Target, the antirestriction protein ArdA from Sporosarcina (possibly a single domain): MLNLYTVNLAENKAGNLVGEWISLPTEKETIDAHLNAVLGINKGILIHDYESSFPIEVGAYDDIYELNRIMQYLEGVAETERQIIALIAKTKKLELEQVIQVHQDGKYMAFNCHSLKELGHYLNDEGFLSYEIPQEVVDFVDMEKLAANWLNTGEYIDLSDIGYYITY

Starting antibody Fv, with each chain numbered sequentially: VH: EVQLVESGGGVVQPGRSLRLSCAASEFTLGKYYMHWVRQAPGKGLEWVALIHNLGGNKYYADSVKGRFTISRDNSKNTLYLQMNSLRAEDTAVYYCARDRITPKGWYFVMDVWGQGTTVTVSS VL: EIVMTQSPAFMSATPGDKVNISCKASQDIKSELNWYQQKPGEAAIFIIQEASILGPGISPRFSGSGYGTDFTLTINNIESEDAAYYFCLQAERFPLTFGGGTKVEIK

Here is the predicted structure of the unmutated complex.
């Protein structure tokens, strides 16, 4: 879910890359052992690099135990939904610990569509529009522009590459 | 016309189980947040549960948490409420409700309600 | 859990009256308050969202106001068809919670 490349801060400042990868979520004891191996007798750790299966942002000085707690919570969340809540949190510039709150609040809607044209038809077919389009003129409506205008009436995230438009 | 029809209510003894069903017509149930709301005889409305339109996140009132399970079957366009370990205080009319798809940023508005199904828990 | 307190529990009104129903939250819910109408023996219907936004097809005689913890539903020029129970619902956080309801009778 989240892999961190952690380095000894003192060695890094001296121009030496002394570090090791750790995968989250994991047990607290595994984190303790990892940090002992990287730090030795020195104080200070730096997250030099990271890999994530979803668009979470990790800072160089983020608390690894807090990251682990968040990953433990997200382990029970569907993979697609992790992407969505991480992007909502990023767009709203929320603190790392607030990512869980996005999921707990449930205040976002997902539209399973791969294009604005598909979304336009979806909005019409499912009755999301405040007006009706007469059947005889539906084929002449620019559904892409209709959907774009509808999304622009509020806040949204375009995830059409993975098949979603998200309103929040 | 958009419609919800509840079924599966009845009279049961305390400690027993019931499963309520809510059949949706003229809309795709799985695309919406769906609610259960109950009303005890002569009392007000009590929100019971919600299922999210993505990922199937489920939310419960404290009074039913651990005993009730909300679920849906998209192939049957049907919402369910599994009620276990029933108590006398669960006696109520149970409504299913569709969450209105509102302008972005406005959530949890129940715009379509069923007519309800009655659950009576008594010895 | 956020407790919603409605007042009055009961009122009687004459056609043409202006009626106010109060709903108070135990915690700040911003504008995340909805109003429902329920006639005897029927399911509820949605009337107000976000404290003040009128539902589609709902008479403009209904209006809502408030922010934070204190909210009001107003029915102008009340009519006999408005005789019902009225419930507020906070939608800020789970569990969602209704107020105790207000029964409105028309004489």
């Amino acid at each position: 879910m989240l892999n961190l490349y952690t380095v000894n801060l003192a060695e890094n400042k001296a121009g030496n890359l002394v570090g090791e990868w750790i995968s989250l979520p994991t047990e607290k004891e595994t984190i303790d052992a990892h940090l002992n191996a990287v730090l030795g007798i020195n104080k200070g750790i730096l997250i030099h690099d990271y890999e994530s299966s979803f668009p979470i942002e990790v800072g160089a000085y983020d608390d690894i135990y807090e990251l682990n707690r968040i990953m433990q919570y997200l382990e029970g969340v569907a993979e697609t939904e992790r992407q969505i809540i991480a992007l909502i949190a990023k767009t709203k510039k929320l603190e790392l610990e607030q990512v869980i709150q996005v999921h707990q609040d449930g205040k976002y809607m997902a539209f399973n569509c791969h294009s604005l044209k598909e979304l336009g038809h979806y909005l019409n077919d499912e009755g999301f529009l405040s007006y009706e389009i007469p059947q005889e003129v539906v084929d002449f409506v620019d559904m892409e522009k209709l959907a774009a205008n509808w999304l622009n009436t509020g806040e949204y995230i375009d995830l059409s590459d993975i098949g979603y438009y998200i309103t929040y | 016309e958009v419609q919800l029809v509840e079924s599966g209510g009845g009279v049961v003894q305390p400690g027993r189980s019931l499963r309520l069903s809510c059949a949706a017509s003229e809309f795709t149930l799985g695309k919406y947040y769906m609610h259960w709301v109950r009303q005890a005889p002569g009392k007000g409305l009590e929100w019971v549960a919600l299922i999210h339109n993505l990922g199937g996140n489920k939310y419960y009132a404290d009074s039913v948490k651990g005993r009730f399970t909300i679920s849906r079957d998209n192939s049957k366009n049907t919402l369910y409420l599994q009620m276990n370990s029933l108590r006398a205080e669960d006696t109520a009319v149970y409504y299913c409700a569709r969450d209105r798809i509102t302008p972005k940023g406005w959530y949890f508005v129940m715009d379509v309600w069923g007519q309800g199904t009655t659950v009576t828990v008594s010895s | 859990e956020i407790v919603m307190t409605q007042s009055p529990a009961f009122m009687s009104a004459t056609p043409g009256d202006k009626v106010n129903i109060s709903c108070k939250a135990s915690q700040d819910i911003k504008s995340e308050l909805n109003w429902y109408q329920q006639k005897p023996g029927e399911a509820a219907i949605f009337i107000i969202q976000e404290a003040s936004i009128l539902g589609p097809g709902i008479s403009p005689r209904f209006s809502g106001s408030g922010y934070g913890t204190d909210f009001t539903l107003t029915i102008n020029n009340i009519e006999s068809e408005d005789a019902a129970y009225y419930f507020c619902l906070q939608a800020e956080r789970f569990p969602l919670t209704f107020g105790g309801g207000t029964k409105v009778e028309i004489k």

The site on ArdA centered on residues Gln101 to Asn112, which run from a helix through a loop into a strand. Nearby lay target Glu81, the stretch from Tyr122 to Ser130, and a patch including Trp150, Thr167 and Tyr168. None of these antibodies was made or assayed, and all structures and binding outcomes are computed.

Step 1 introduced heavy-chain Lys31Val, and predicted binding was weaker. This CDR-H1 lysine had rested against target Tyr122 and Glu126, forming a salt bridge with the latter. The variant could not be placed reliably, but valine cannot supply that charge pair, which may explain the decline.

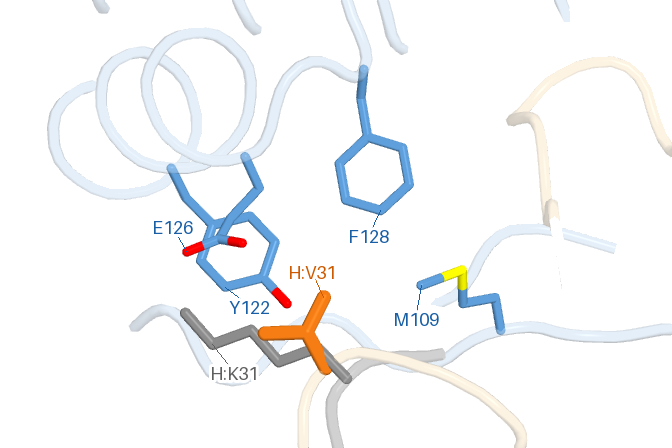
Heavy-chain Lys31Val near target Tyr122 and Glu126, with the old side chain gray, the new one orange and target residues blue. Here and below, any dashes link polar atoms that lie close in one sampled model; the discussion ignores those that don't recur across predictions.

Step 2 combined heavy-chain Lys31Val, Asp99Gln and Gly105Pro, and it underperformed the starting design in silico. Valine lay against target Tyr122, Glu126 and Phe128, without the salt bridge. In CDR-H3, position 99 made no lasting target contact and position 105 only grazed target Tyr168, before and after mutation.

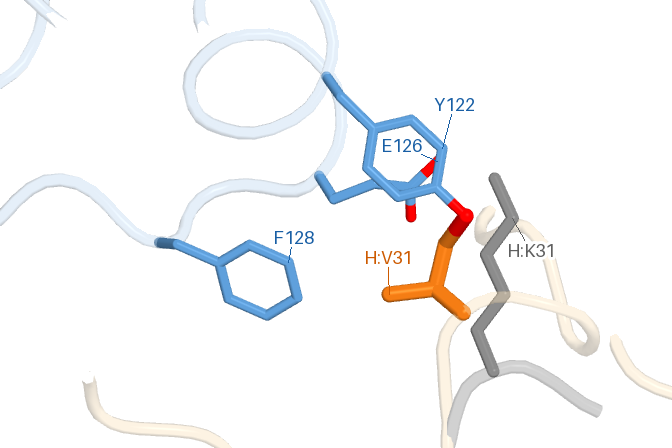
Heavy-chain Lys31Val with target Tyr122, Glu126 and Phe128.

In step 3, heavy-chain Asn53Gln, Tyr59Asp and Phe108Ile were together computed to be strongly unfavorable. The original residues had contacted, respectively, target Met109 and the Ala110 backbone, the His103 backbone, and Lys107. No dependable complex emerged, and the loss could not be assigned to one mutation.

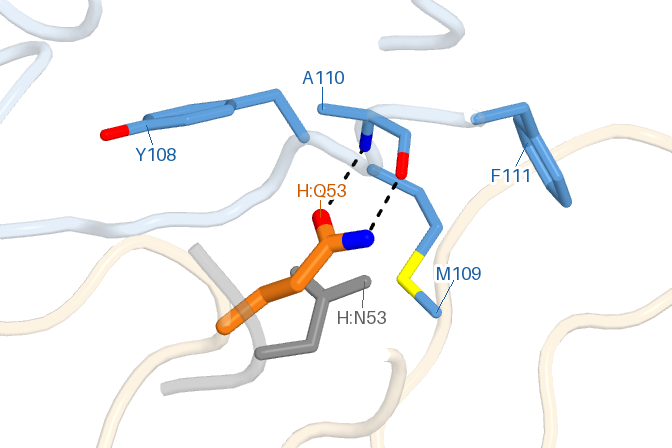
Heavy-chain Asn53Gln beside target Tyr108 through Phe111.

Heavy-chain Gly55Pro, Tyr107Phe and Phe108Lys, in step 4, scored far below the starting design, with the binding mode unresolved. Heavy-chain Tyr107 had lain against target Lys107, Tyr108 and Tyr168 and hydrogen-bonded to the Thr167 and Tyr168 backbone. Losing its hydroxyl, placing a positive charge beside target Lys107, or stiffening CDR-H2 with proline could each have contributed.

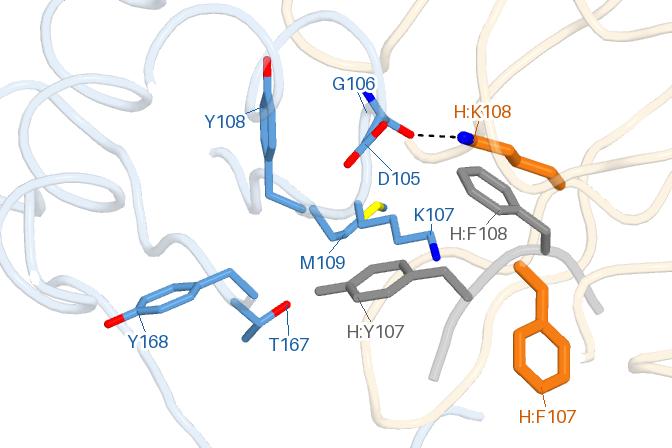
Heavy-chain Tyr107Phe and Phe108Lys with target Lys107, Tyr108, Thr167 and Tyr168.

Step 5 made heavy-chain Tyr33Leu, Gly55Arg and Tyr59Leu, a set strongly disfavored by the calculation. The tyrosines had hydrogen-bonded to the target backbone, position 33 at Gly106 and Tyr108 and position 59 at His103, whereas the glycine had only skimmed target Glu81. Leucine lacks a hydroxyl, a plausible cause, although the variant's placement was uncertain.

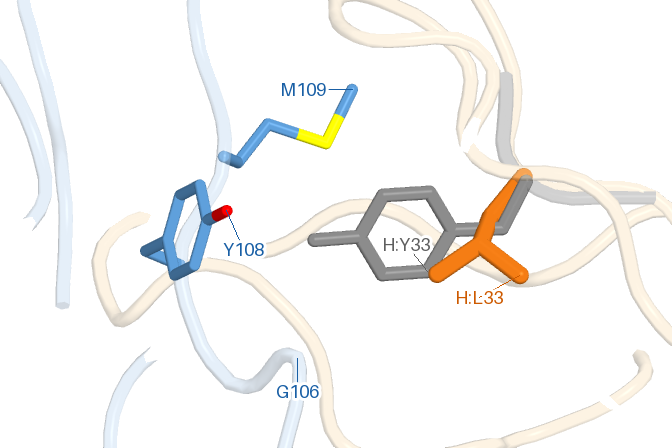
Heavy-chain Tyr33Leu, laid onto the earlier design's pose, near target Gly106, Tyr108 and Met109.

With heavy-chain Tyr32Arg, Leu54Asp and Ile101Pro in step 6, predicted binding was stronger, and this became the working design. Arginine preserved the hydrogen bond to the target Glu126 backbone and the contact with Phe128, and its charge may have suited that acidic neighborhood. Proline kept target Met109 and also reached Phe128. Aspartate gave up leucine's contacts with target Glu81, Ile84 and Ala110, so the net gain need not mean that every mutation helped.

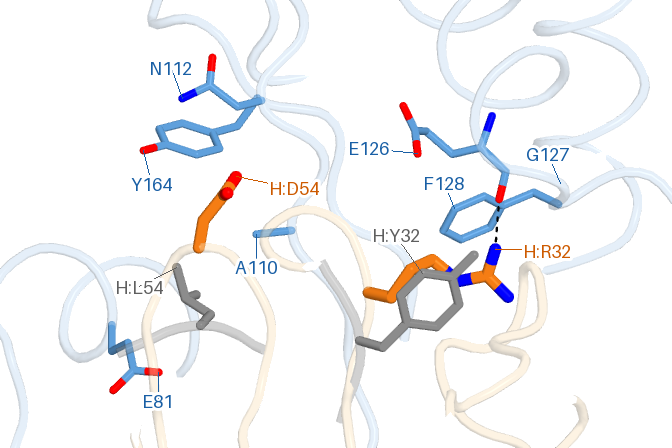
Heavy-chain Leu54Asp and Tyr32Arg with target Glu81, Ala110, Glu126 and Phe128.

Step 7, heavy-chain Thr28Leu, His52Trp and Pro101Leu, scored far below the working design and gave no trustworthy structure. The threonine had hydrogen-bonded to target Glu126, the histidine had fitted against target Gly106 and Tyr108, and the proline against target Met109 and Phe128. All the replacements were larger, so crowding was a possible cause.

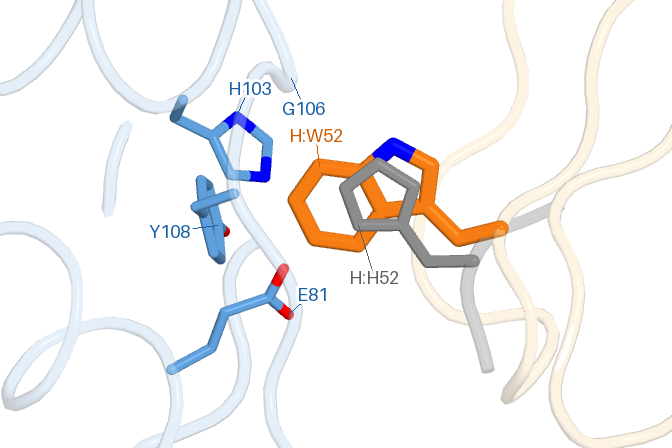
Heavy-chain His52Trp near target His103, Gly106 and Tyr108.

Heavy-chain Tyr33Glu alone, in step 8, made predicted binding much weaker. Tyrosine had bonded to the target Tyr108 backbone and leaned on Met109, whereas glutamate only brushed Met109. A carboxylate cannot donate a hydrogen bond and is costly to bury, suggesting that this position needed a neutral, polar aromatic.

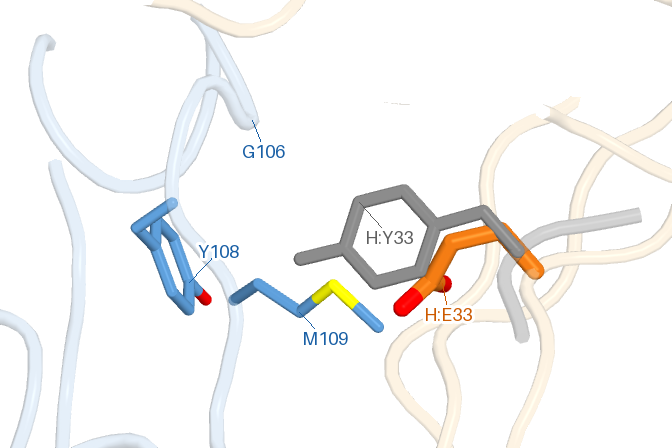
Heavy-chain Tyr33Glu with target Gly106, Tyr108 and Met109.

Step 9, heavy-chain Trp106Gly, outperformed the working design in silico and was carried forward. The tryptophan had touched target Lys107 and Tyr168, while glycine made no persistent contact. Heavy-chain His52 and Asn53 also lost contacts, so the interface did not explain the gain. Removing the bulky ring may have eased strain in CDR-H3.

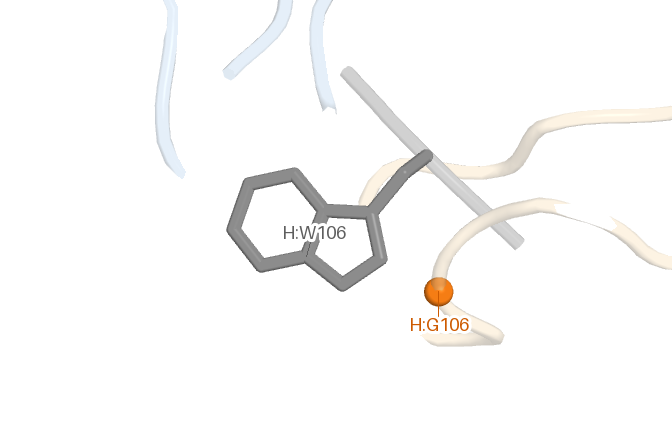
Heavy-chain Trp106Gly, with the old binder laid onto the new pose and no target residue close enough to be drawn.

Step 10 joined heavy-chain Lys31Val and Asn53Tyr with light-chain Glu92Asp. Predicted binding was essentially unchanged, and the mutations were not kept. Valine again forfeited the salt bridge to target Glu126, while tyrosine engaged target Tyr108, Met109 and Ala110 and hydrogen-bonded to Glu81. Aspartate maintained the salt bridge to target Lys107. Gains and losses may have canceled.

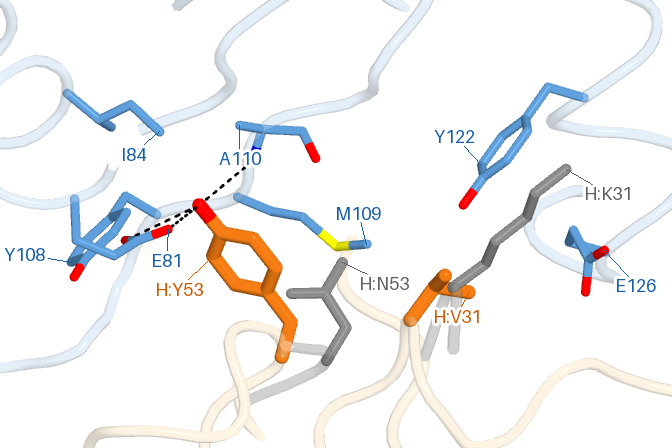
Heavy-chain Asn53Tyr and Lys31Val with target Glu81, Tyr108, Met109, Ala110 and Glu126.

In step 11, heavy-chain Asp54Asn and Pro101Val with light-chain Phe94Met were favored by the calculation, giving a new working design. The aspartate had sat near target Glu81, so neutral asparagine plausibly relieved repulsion. Valine retained contact with target Met109 and Phe128. Methionine stayed against target Asp105 and added a hydrogen bond through its own backbone. Their individual contributions were not separated.

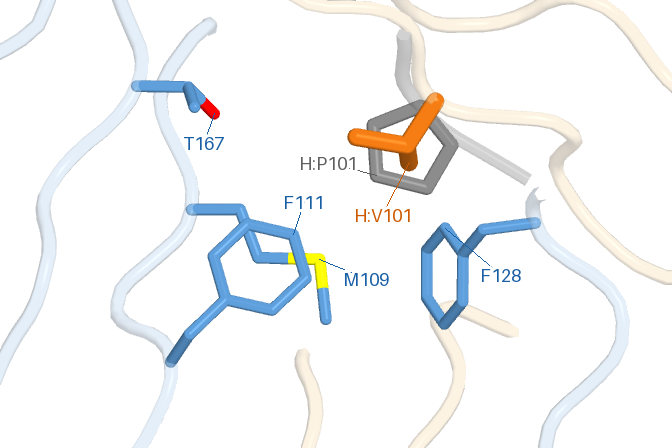
Heavy-chain Pro101Val with target Met109, Phe111, Phe128 and Thr167.

Heavy-chain Tyr59Glu, step 12, was computed to be unfavorable. Tyrosine had bonded to the target His103 backbone and covered Gln104, Asp105 and Gly106, but glutamate made only glancing contact with Gln104. The lost ring and hydroxyl, and a negative charge near target Asp105, were likely liabilities.

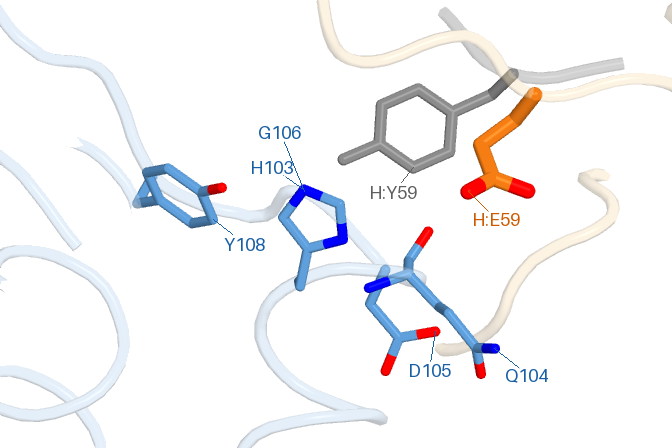
Heavy-chain Tyr59Glu beside target His103 through Gly106.

Step 13 tested heavy-chain Asn53Tyr by itself, and it scored below the working design. Tyrosine kept asparagine's contact with target Met109 and its bond to the Ala110 backbone, and also pressed against Tyr108 and Ala110. Elsewhere, contacts were exchanged, with heavy-chain Tyr33 no longer resting on target Tyr108 and heavy-chain Asn57 losing its bond to target Glu81. The ring may have disturbed its neighbors.

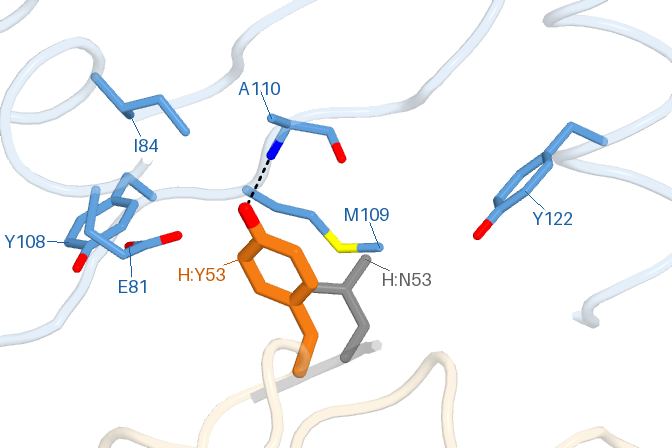
Heavy-chain Asn53Tyr with target Glu81, Tyr108, Met109 and Ala110.

Predicted binding was much weaker in step 14, which made heavy-chain Arg32Lys and Pro103Asn and light-chain Pro56Asp. Lysine kept the bond to the target Glu126 backbone but lost Gly127 and Phe128. Asparagine stayed on target Trp150 and bonded to Thr153, but left Gly154 and Thr167. Aspartate lost the contact with target Ser130. These losses, or the added flexibility from removing prolines, could account for the drop.

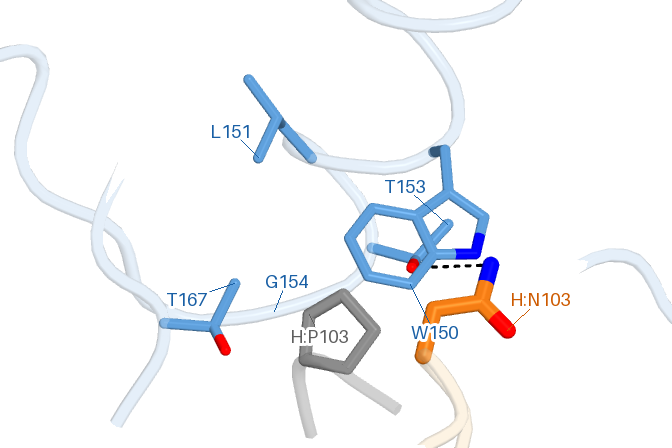
Heavy-chain Pro103Asn with target Trp150, Thr153, Gly154 and Thr167.

Heavy-chain Asn53Arg underperformed in silico in step 15. Arginine still bonded to the target Ala110 backbone, but rested on Ala110 instead of Met109. Alongside the tyrosine result, this suggested that a compact side chain fitted the strand better in this design.

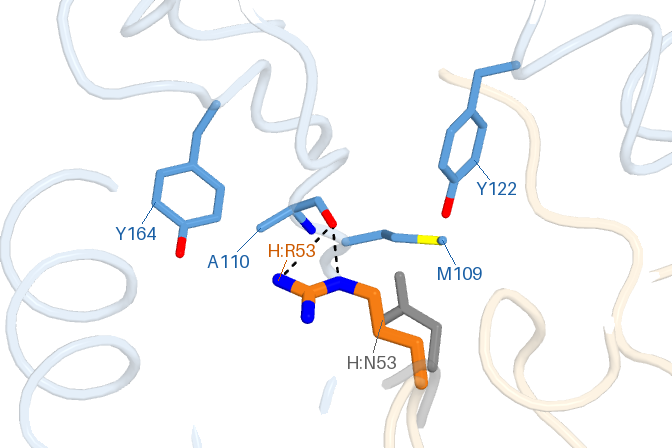
Heavy-chain Asn53Arg with target Met109, Ala110 and Tyr122.

Step 16, heavy-chain Thr28His, Lys31Val and Tyr59Ser, was disfavored by the calculation. Histidine still hydrogen-bonded to target Glu126, though no longer through its backbone, and valine removed the salt bridge to the same residue. Serine, probably too short to replace tyrosine, lost the bond to the target His103 backbone and scarcely reached Gln104.

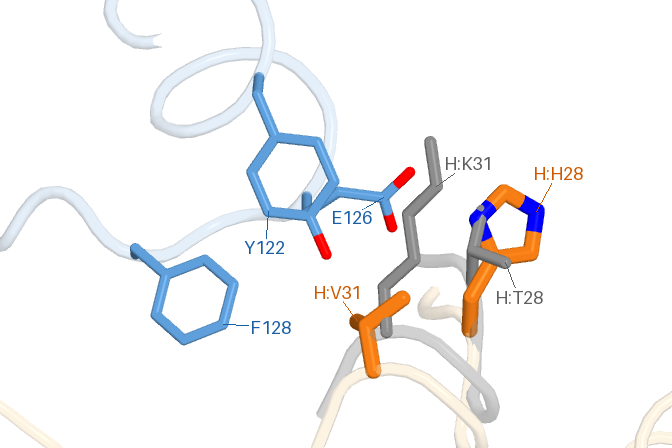
Heavy-chain Lys31Val and Thr28His with target Tyr122, Glu126 and Phe128.

The best design overall came from step 11. It differed from the start by heavy-chain Tyr32Arg, Leu54Asn, Ile101Val and Trp106Gly and light-chain Phe94Met. Its interface was modeled with confidence, and its predicted binding was far stronger than that of the starting antibody.

Final sequence: VH: EVQLVESGGGVVQPGRSLRLSCAASEFTLGKRYMHWVRQAPGKGLEWVALIHNNGGNKYYADSVKGRFTISRDNSKNTLYLQMNSLRAEDTAVYYCARDRVTPKGGYFVMDVWGQGTTVTVSS VL: EIVMTQSPAFMSATPGDKVNISCKASQDIKSELNWYQQKPGEAAIFIIQEASILGPGISPRFSGSGYGTDFTLTINNIESEDAAYYFCLQAERMPLTFGGGTKVEIK

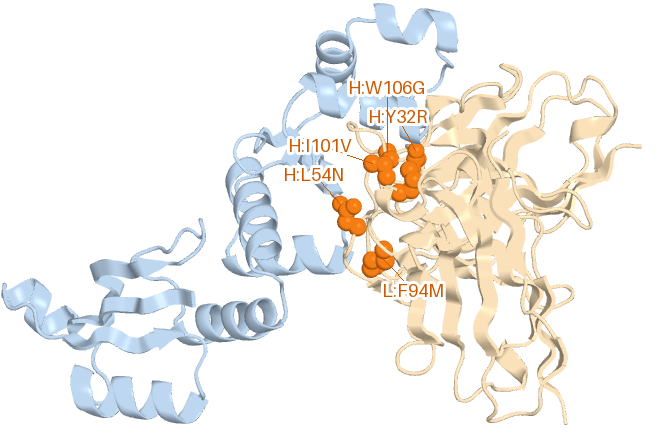
The whole final complex, with the target pale blue, the binder pale orange and side chains differing from the start as orange spheres.

The predictions favored neutral hydrogen-bonding side chains along the target's His103 to Ala110 segment: tyrosines at heavy-chain 33 and 59, histidine at 52, and asparagines at 53 and 57. Around target Glu126, they favored heavy-chain Thr28 and the positive charges of Lys31 and Arg32. A compact nonpolar residue at heavy-chain 101 met target Met109 and Phe128, while heavy-chain Pro103 and Tyr107 covered the patch around target Trp150, Thr167 and Tyr168. Light-chain Glu32 and Glu92 paired with target Lys107, and light-chain Arg93 with target Asp105. Several of these preferences rested only on combined mutations or modeled contacts.

The clearest things to avoid, according to the calculations, were glutamate at heavy-chain 33 or 59, valine at 31, large residues at 53, and tryptophan in place of glycine at 106. An acid at heavy-chain 54, near target Glu81, was also suspect. Overall, the predictions favored matched charges and preserved hydrogen bonds to the target backbone over added bulk.